Client: The target is a leucine-rich repeat domain-containing protein from Shigella: MLPINNNFSLSQNSFYNTISGTYADYFSAWDKWEKQALPGEERDEAVSRLKECLINNSDELRLDRLNLSSLPDNLPAQITLLNVSYNQLTNLP

The starting minibinder is: QKGKYAFYNVNLNKGGPPYIPFGIDKEKVEKVKTKEDAKKLAKETVEEVKEKYPELFSEEKKENRKALERQLEEIFKSLGKVKN

The predicted pose of the binder on its target:
């Protein structure tokens, strides 16, 4: 049995958190929000896009067509374009 | 990174059309610190959008105002990093 998958993932996440304390706050909030996903929500894909947006300093964030019922507490601050179409953000809880 | 956020393809109802492009000054969003701040900015922004797209907010489409306001409130809380 190779523990490398778990060790590799933890080491990579720990490395990113160590390099950028600001990123650690974003990643922690996004991972918590991801765990609260409702059935059918693609919060795992959303978090992947959020992390890429932050790491690459992208100015566009596309979270469309992911059946999202909410957004996480914080989004990357550098964006100038946000696409959240085809989600469920207008639904009451 | 100019002084505005641009929002495209905001849903007005479930399963959502139409797409509404609009912008808002980042300065206004940066002042959002509470849930009440986000609600106030969302209401203000809805009035600006209604002025630009009056057909989307006719008497026959009265739910569109609430749908947009809720979506904007969620967006502004998220961009403003409002604590729960």
């Amino acid at each position: 049995m190779l523990p490398i998958n778990n060790n590799f993932s933890l080491s990579q996440n720990s490395f990113y958190n160590t390099i950028s304390g600001t990123y650690a706050d974003y990643f922690s909030a996004w991972d918590k929000w991801e765990k609260q996903a409702l059935p059918g929500e693609e919060r795992d894909e959303a978090v992947s896009r959020l992390k890429e947006c932050l790491i690459n300093n992208s100015d566009e964030l596309r979270l469309d067509r992911l059946n999202l019922s909410s957004l996480p507490d914080n989004l990357p601050a550098q964006i100038t374009l946000l696409n959240v179409s085809y989600n469920q953000l207008t639904n009451l809880p | 990174q100019k002084g505005k956020y641009a929002f495209y393809n905001v849903n007005l109802n479930k399963g959502g059309p139409p797409y509404i492009p609009f912008g808002i000054d980042k300065e206004k969003v940066e002042k959002v610190k509470t849930k009440e701040d986000a609600k106030k900015l969302a209401k203000e922004t809805v009035e600006e959008v209604k002025e630009k797209y009056p057909e989307l907010f006719s008497e026959e489409k009265k739910e569109n105002r609430k749908a947009l306001e809720r979506q904007l409130e969620e967006i502004f809380k998220s961009l403003g990093k409002v604590k729960n």

All structures and outcomes here are computed, not measured by experiment.

Is binding gained or reduced with N11D+Q71M in the binder?

Consultant: Gained, by prediction. On strand 1, N11 hydrogen-bonds to the backbone of target N87, while D11 has no stable contact. On helix 3, M71 lies against target L89 and T90 as Q71 does, and binder R70 gains contact with T90. Methionine may suit that leucine better, but neither mutation is isolated. This candidate becomes the baseline.

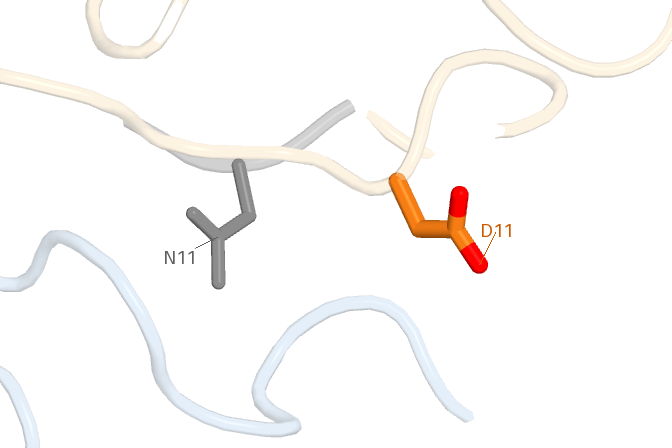
N11D, with the old binder overlaid on the new pose and no target residue near enough to draw; close-ups show old side chains gray, new ones orange and target residues blue. Only one of the repeated predictions is pictured each time, with dashes for its possible hydrogen bonds; the text goes by what most predictions agree on, which may be fewer bonds.

Client: If R65E+S78A were the only difference from the baseline, would binding remain the same?

Consultant: Yes, it is predicted to stay about the same, so the baseline stands. Both sit on helix 3, where neither residue at 65 makes lasting contact. A78 loses serine's hydrogen bond to the backbone of target P72 but still nestles against L71 and L75, which may be enough.

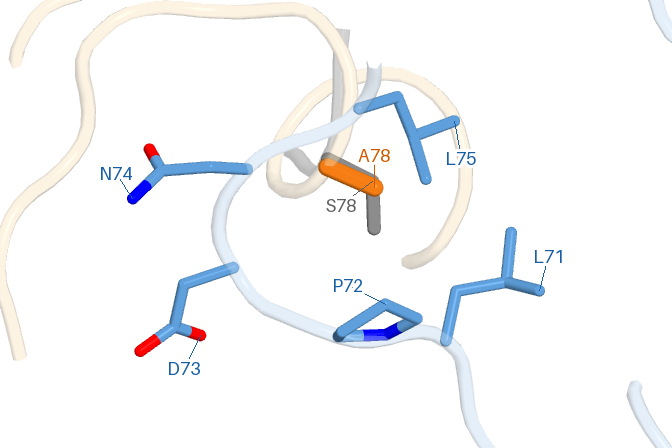
S78A beside target L71, P72 and L75.

Client: Would V10I+M71Q+S78A+K81R bind more weakly than the baseline, or more strongly?

Consultant: Probably neither; the predictions are roughly equal, and nothing is kept. Position 10 on strand 1 stays out of contact, Q71 only brushes target L89 and T90, and A78 again loses the P72 bond. In the terminal loop, R81 rests more firmly on target N74 than lysine does.

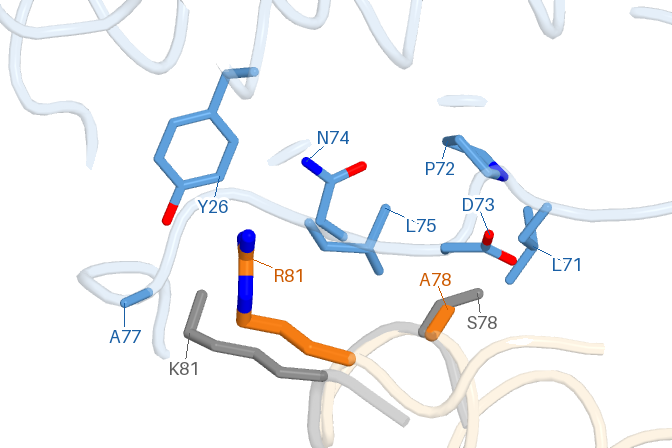
S78A and K81R near target L71, P72, N74 and L75.

Client: Predict the direction in which A67R+L79K shifts affinity.

Consultant: Sharply downward in the model, with no reliable pose, so we keep the baseline. There, helix 3 sets A67 against target T90 and L79 against target L75 and I79. Burying a charged lysine among those hydrocarbon side chains is plausibly costly, though the bulky arginine could also contribute.

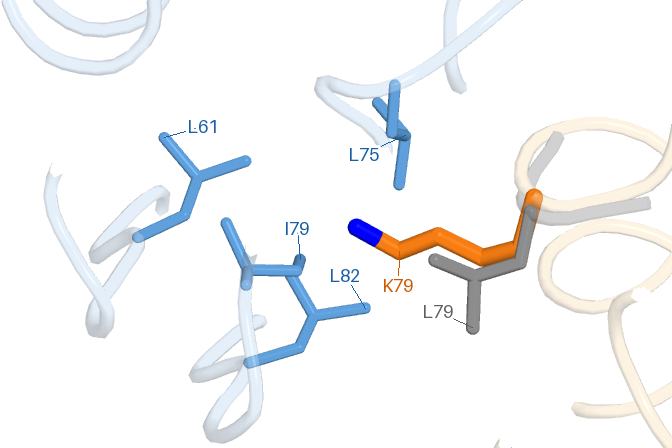
L79K overlaid on the earlier pose, with target L61, L75, I79 and L82.

Client: Is binding gained or reduced with M71Q+S78A?

Consultant: Neither; predicted binding is essentially unchanged, as is the baseline. Q71 keeps target L89 and T90, and A78 keeps target L71 and L75 without the P72 bond. Binder Y8 and K81 gain contacts while N9 loses one. Methionine at 71 therefore looks dispensable.

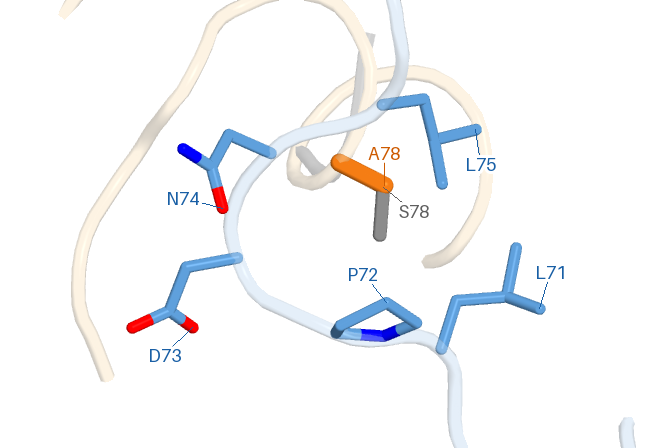
S78A with target L71 through L75.

Client: If S78D+L79F were the only difference, would binding remain the same?

Consultant: No, it is predicted to fall steeply, and no trustworthy pose emerges. Aspartate would bring charge to the spot between target L71 and L75, and phenylalanine might crowd target L75 and I79. Either could be responsible, and both are dropped.

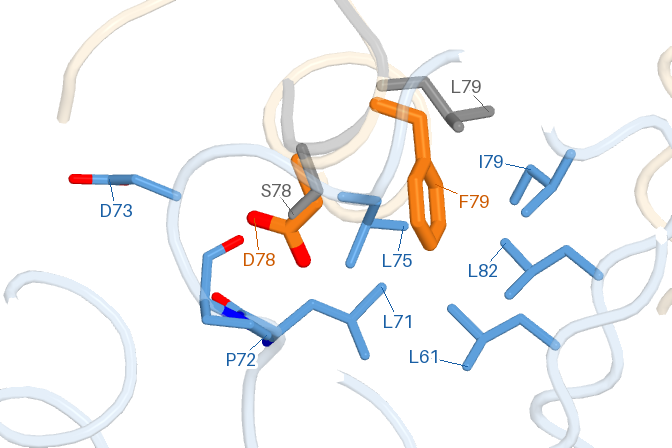
S78D and L79F overlaid on the earlier pose, near target L71, P72, L75 and I79.

Client: Would A6I+F7K bind more weakly or more strongly?

Consultant: More strongly, the model suggests, making this the baseline. A6 and F7 on strand 1 only graze target L82, as does I6. K7, however, forms backbone hydrogen bonds with target L82, V84 and S85 and leans on N83, while binder N9 leaves S85. Better strand pairing may explain the gain, but backbone bonds need no particular side chain, so lysine cannot take sole credit.

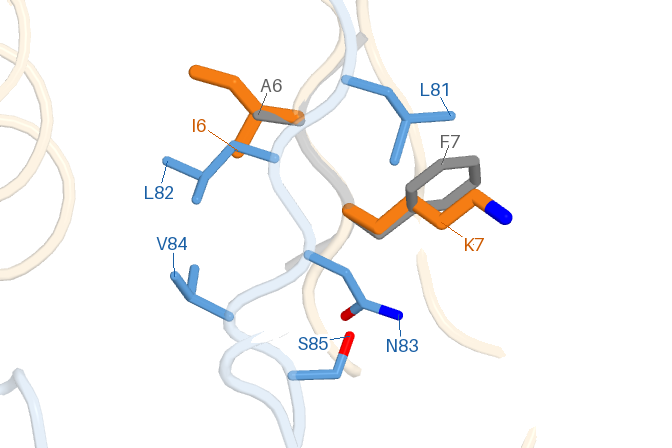
A6I and F7K along target L81 through S85.

Client: Predict how A67R+L79Y shifts affinity.

Consultant: Downward; computed affinity drops a long way, so the baseline stays. R67 still meets target T90, Y79 still meets target L75 and I79, and binder D11 and M71 even gain contacts. The contacts don't explain the loss. A poor fit of the larger side chains is possible, but I can't separate their effects.

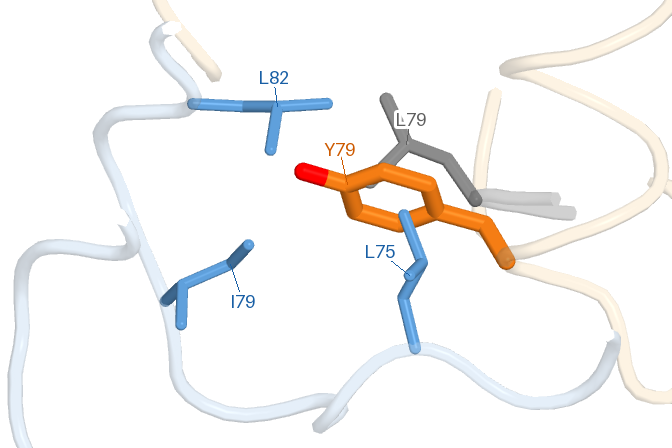
L79Y against target L75, I79 and L82.

Client: Is binding gained or reduced with A67E+E74V?

Consultant: Reduced, by prediction, and the pair is discarded. E67 keeps alanine's contact with target T90. Further along helix 3, E74 touches target S70 and L71 and hydrogen-bonds to the L71 backbone, whereas V74 only touches L71. Valine may be too short, or position 67 may prefer something small.

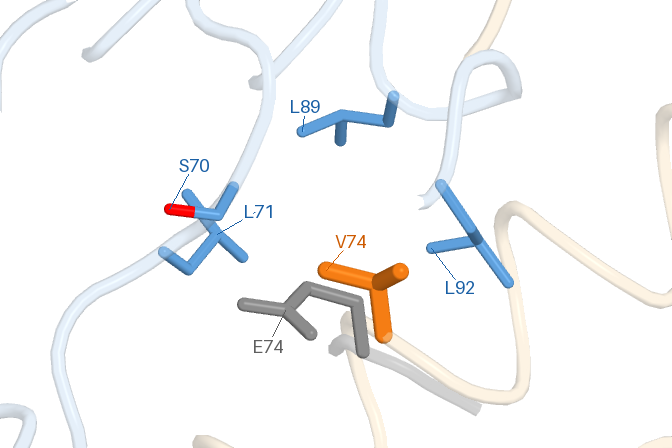
E74V near target S70, L71, L89 and L92.

Client: If K14R+K81E were the only difference, would binding remain the same?

Consultant: Yes, approximately, in the model, so neither is adopted. Loop residue 14 trades a glancing contact with target Y86 for equally faint ones with Q88, T90 and N91. E81 loses a light touch on target N74, and binder M71 gains T90. Both loop positions seem peripheral in this pose.

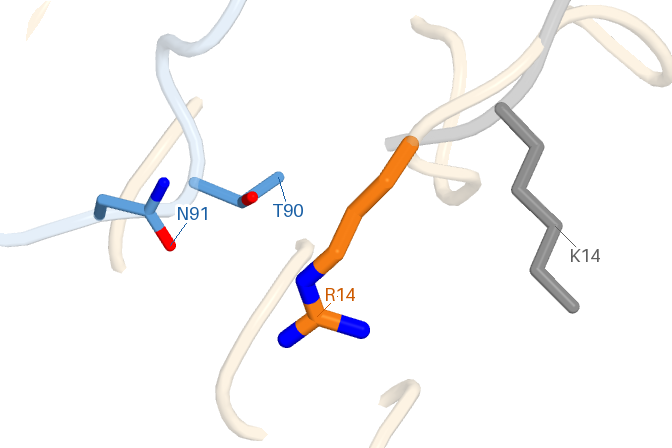
K14R near target T90 and N91.

Client: Would Y8I bind more weakly or more strongly?

Consultant: More strongly, according to the prediction, and it joins the baseline. Y8 skims target S85, and I8 skims L82. The new bonds are elsewhere: binder D11 and G15 hydrogen-bond to target Y86, and K26 on helix 1 to the backbone of target I79. This lone mutation earns the credit, perhaps because beta-branched isoleucine favors a strand and helps seat its neighbors.

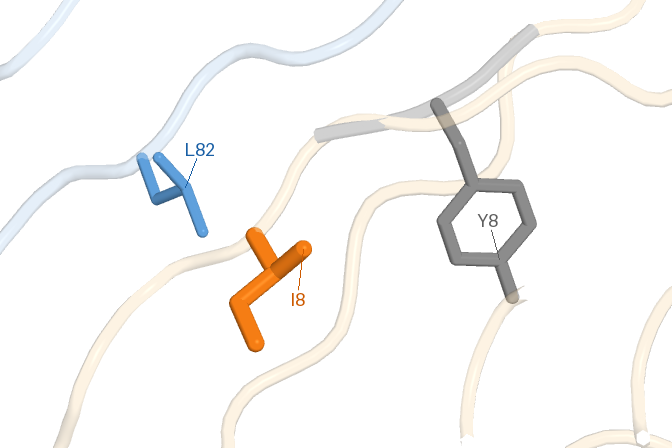
Y8I beside target L82, with the old binder overlaid on the new pose.

Client: Predict how G15D+S78A shifts affinity.

Consultant: In neither direction; computed affinity holds about level, and the baseline stays. In its loop, D15 loses glycine's backbone bond to target Y86. A78 loses the bonds to target P72 and L75 but still packs against L71 and L75. Those hydrogen bonds appear expendable.

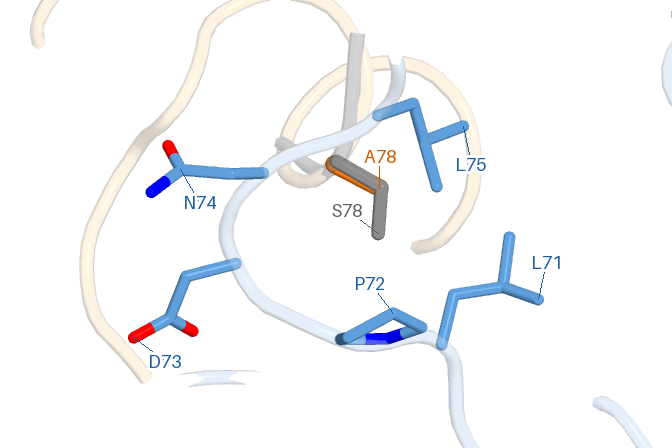
S78A next to target L71, P72 and L75.

Client: Is binding gained or reduced with N9E+Y19L+K61Y+E74I?

Consultant: Gained, the model says, and all four carry forward. By now it is N9 that pairs with the backbone of target L82 and V84, suggesting strand 1 has slid. E9 keeps that pairing and adds a salt bridge to target R62, hydrogen bonds to N83 and S85, and contact with L81. I74 gives up the backbone bond to target L71 but reaches L89, bridging two leucines.

On strand 2, L19 loses tyrosine's packing and hydrogen bond with target Y86, which binder D11 now rests against, while G15 loses its bond there. Loop position 61 stays out of contact. The charge pairing and hydrophobic packing are plausible causes, though neither is isolated.

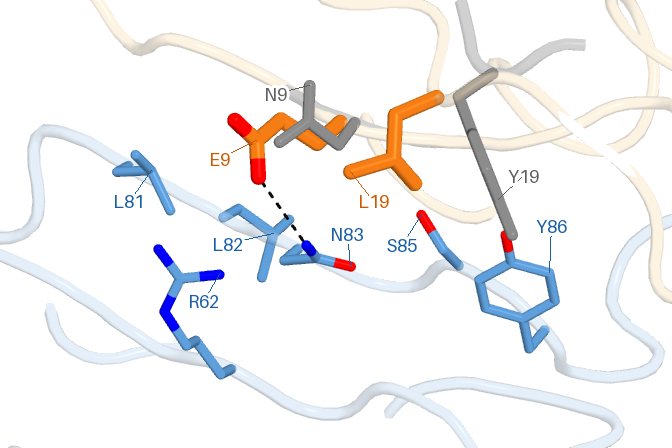
N9E and Y19L near target R62, N83, S85 and Y86.

Client: If K26N+I74L were the only difference, would binding remain the same?

Consultant: No, it is expected to decrease, so we keep the baseline. The shorter N26 loses lysine's hydrogen bond to the backbone of target I79. L74 loses target S70 and only grazes L71 and L89. Reach may matter at 26, and shape as well as hydrophobicity at 74.

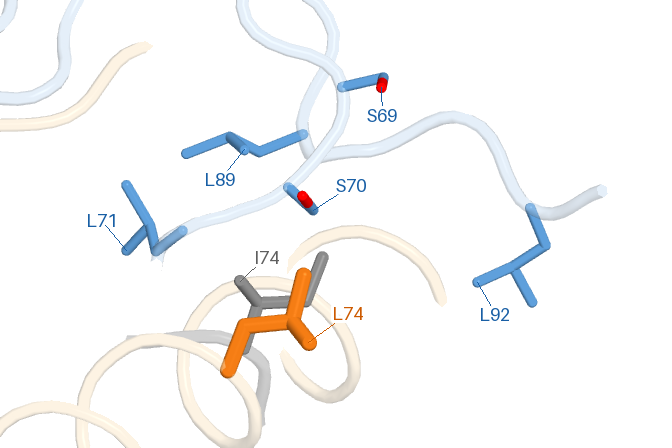
I74L near target S70, L71 and L89.

Client: Would I6S+I74E bind more weakly or more strongly?

Consultant: Far more weakly, by prediction, and neither is kept. S6 replaces isoleucine's light contacts along target I79 to L82 with hydrogen bonds to T80, and binder Y5 gains target I79. E74 recovers its bond to target L71 but loses L89, and binder E9 loses the R62 salt bridge. The added hydrogen bonds apparently cannot repay the lost packing and charge pairing.

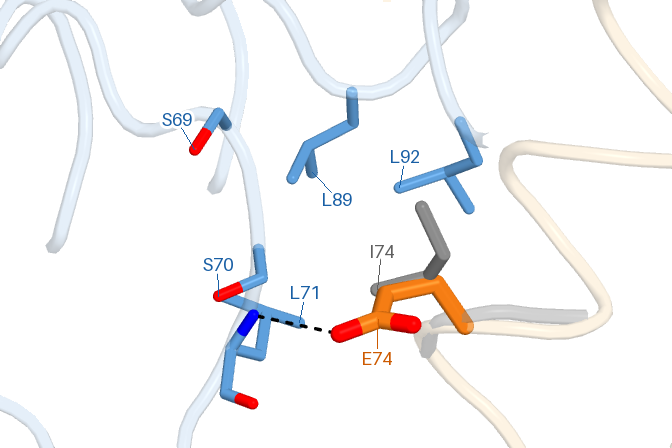
I74E near target S70, L71 and L89.

Client: Predict how K83P+N84Q shifts affinity.

Consultant: Upward; modelled affinity rises, giving a new baseline. In the terminal loop, P83 lightly touches target D73, where K83 has no stable contact. Q84 turns asparagine's faint contact with D73 into a backbone hydrogen bond. Binder K81 now engages target N74 and the L75 backbone, and R70 gains T90, though L79 loses target L82. Proline may stiffen the tail, but the mutations are only seen together.

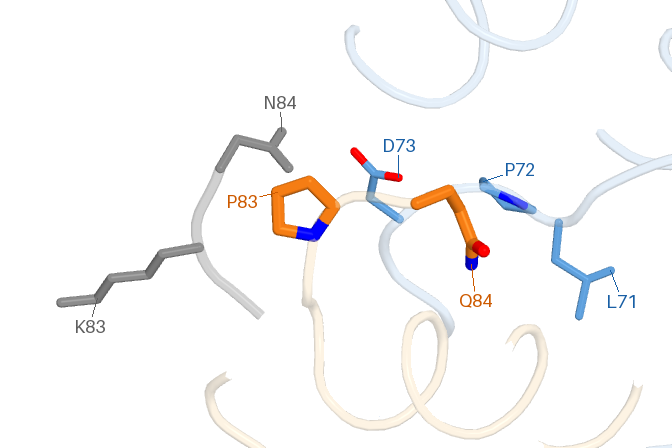
K83P and N84Q near target L71, P72 and D73, with the old binder overlaid on the new pose.

Client: Which design comes out best overall?

Consultant: That one, with a confidently modelled interface and much stronger predicted binding than the start. It carries A6I+F7K+Y8I+N9E+N11D+Y19L+K61Y+Q71M+E74I+K83P+N84Q: QKGKYIKIEVDLNKGGPPLIPFGIDKEKVEKVKTKEDAKKLAKETVEEVKEKYPELFSEEYKENRKALERMLEIIFKSLGKVPQ

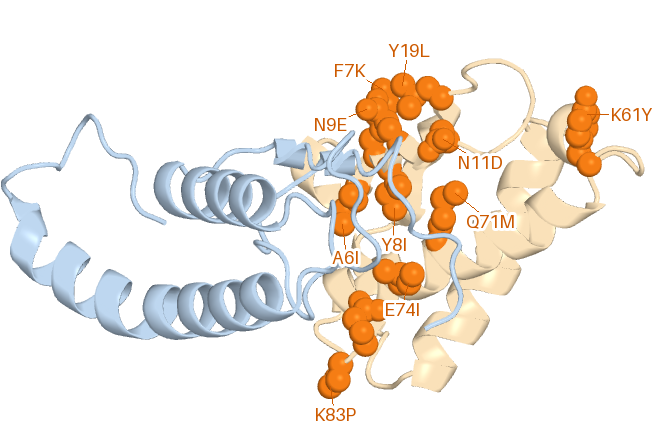
The final complex, target pale blue and binder pale orange, with side chains that differ from the start as orange spheres.

Client: So what does this target want from a binder?

Consultant: The predictions favor a strand that pairs with the backbone of target T80, L82 and V84 through binder positions 7 and 9, supported by isoleucine at 8 and perhaps 6. Around it, binder E9 offers an acid to target R62, K2 a base to D59, D11 meets Y86, and K26 reaches the I79 backbone.

They also favor helix 3 covering the target's hydrophobic patch, with isoleucine at 74 against L71 and L89, I75 against V84, and leucine at 79 against L75. A small serine or alanine suits 78, methionine or glutamine serves at 71, and the tail lies along target D73 to L75.

The changes to avoid are large or charged residues at 67, aspartate at 78, lysine or aromatics at 79, asparagine at 26, and swapping the isoleucines at 6 and 74 for polar residues. Each appears only in a combination, so its individual cost remains uncertain.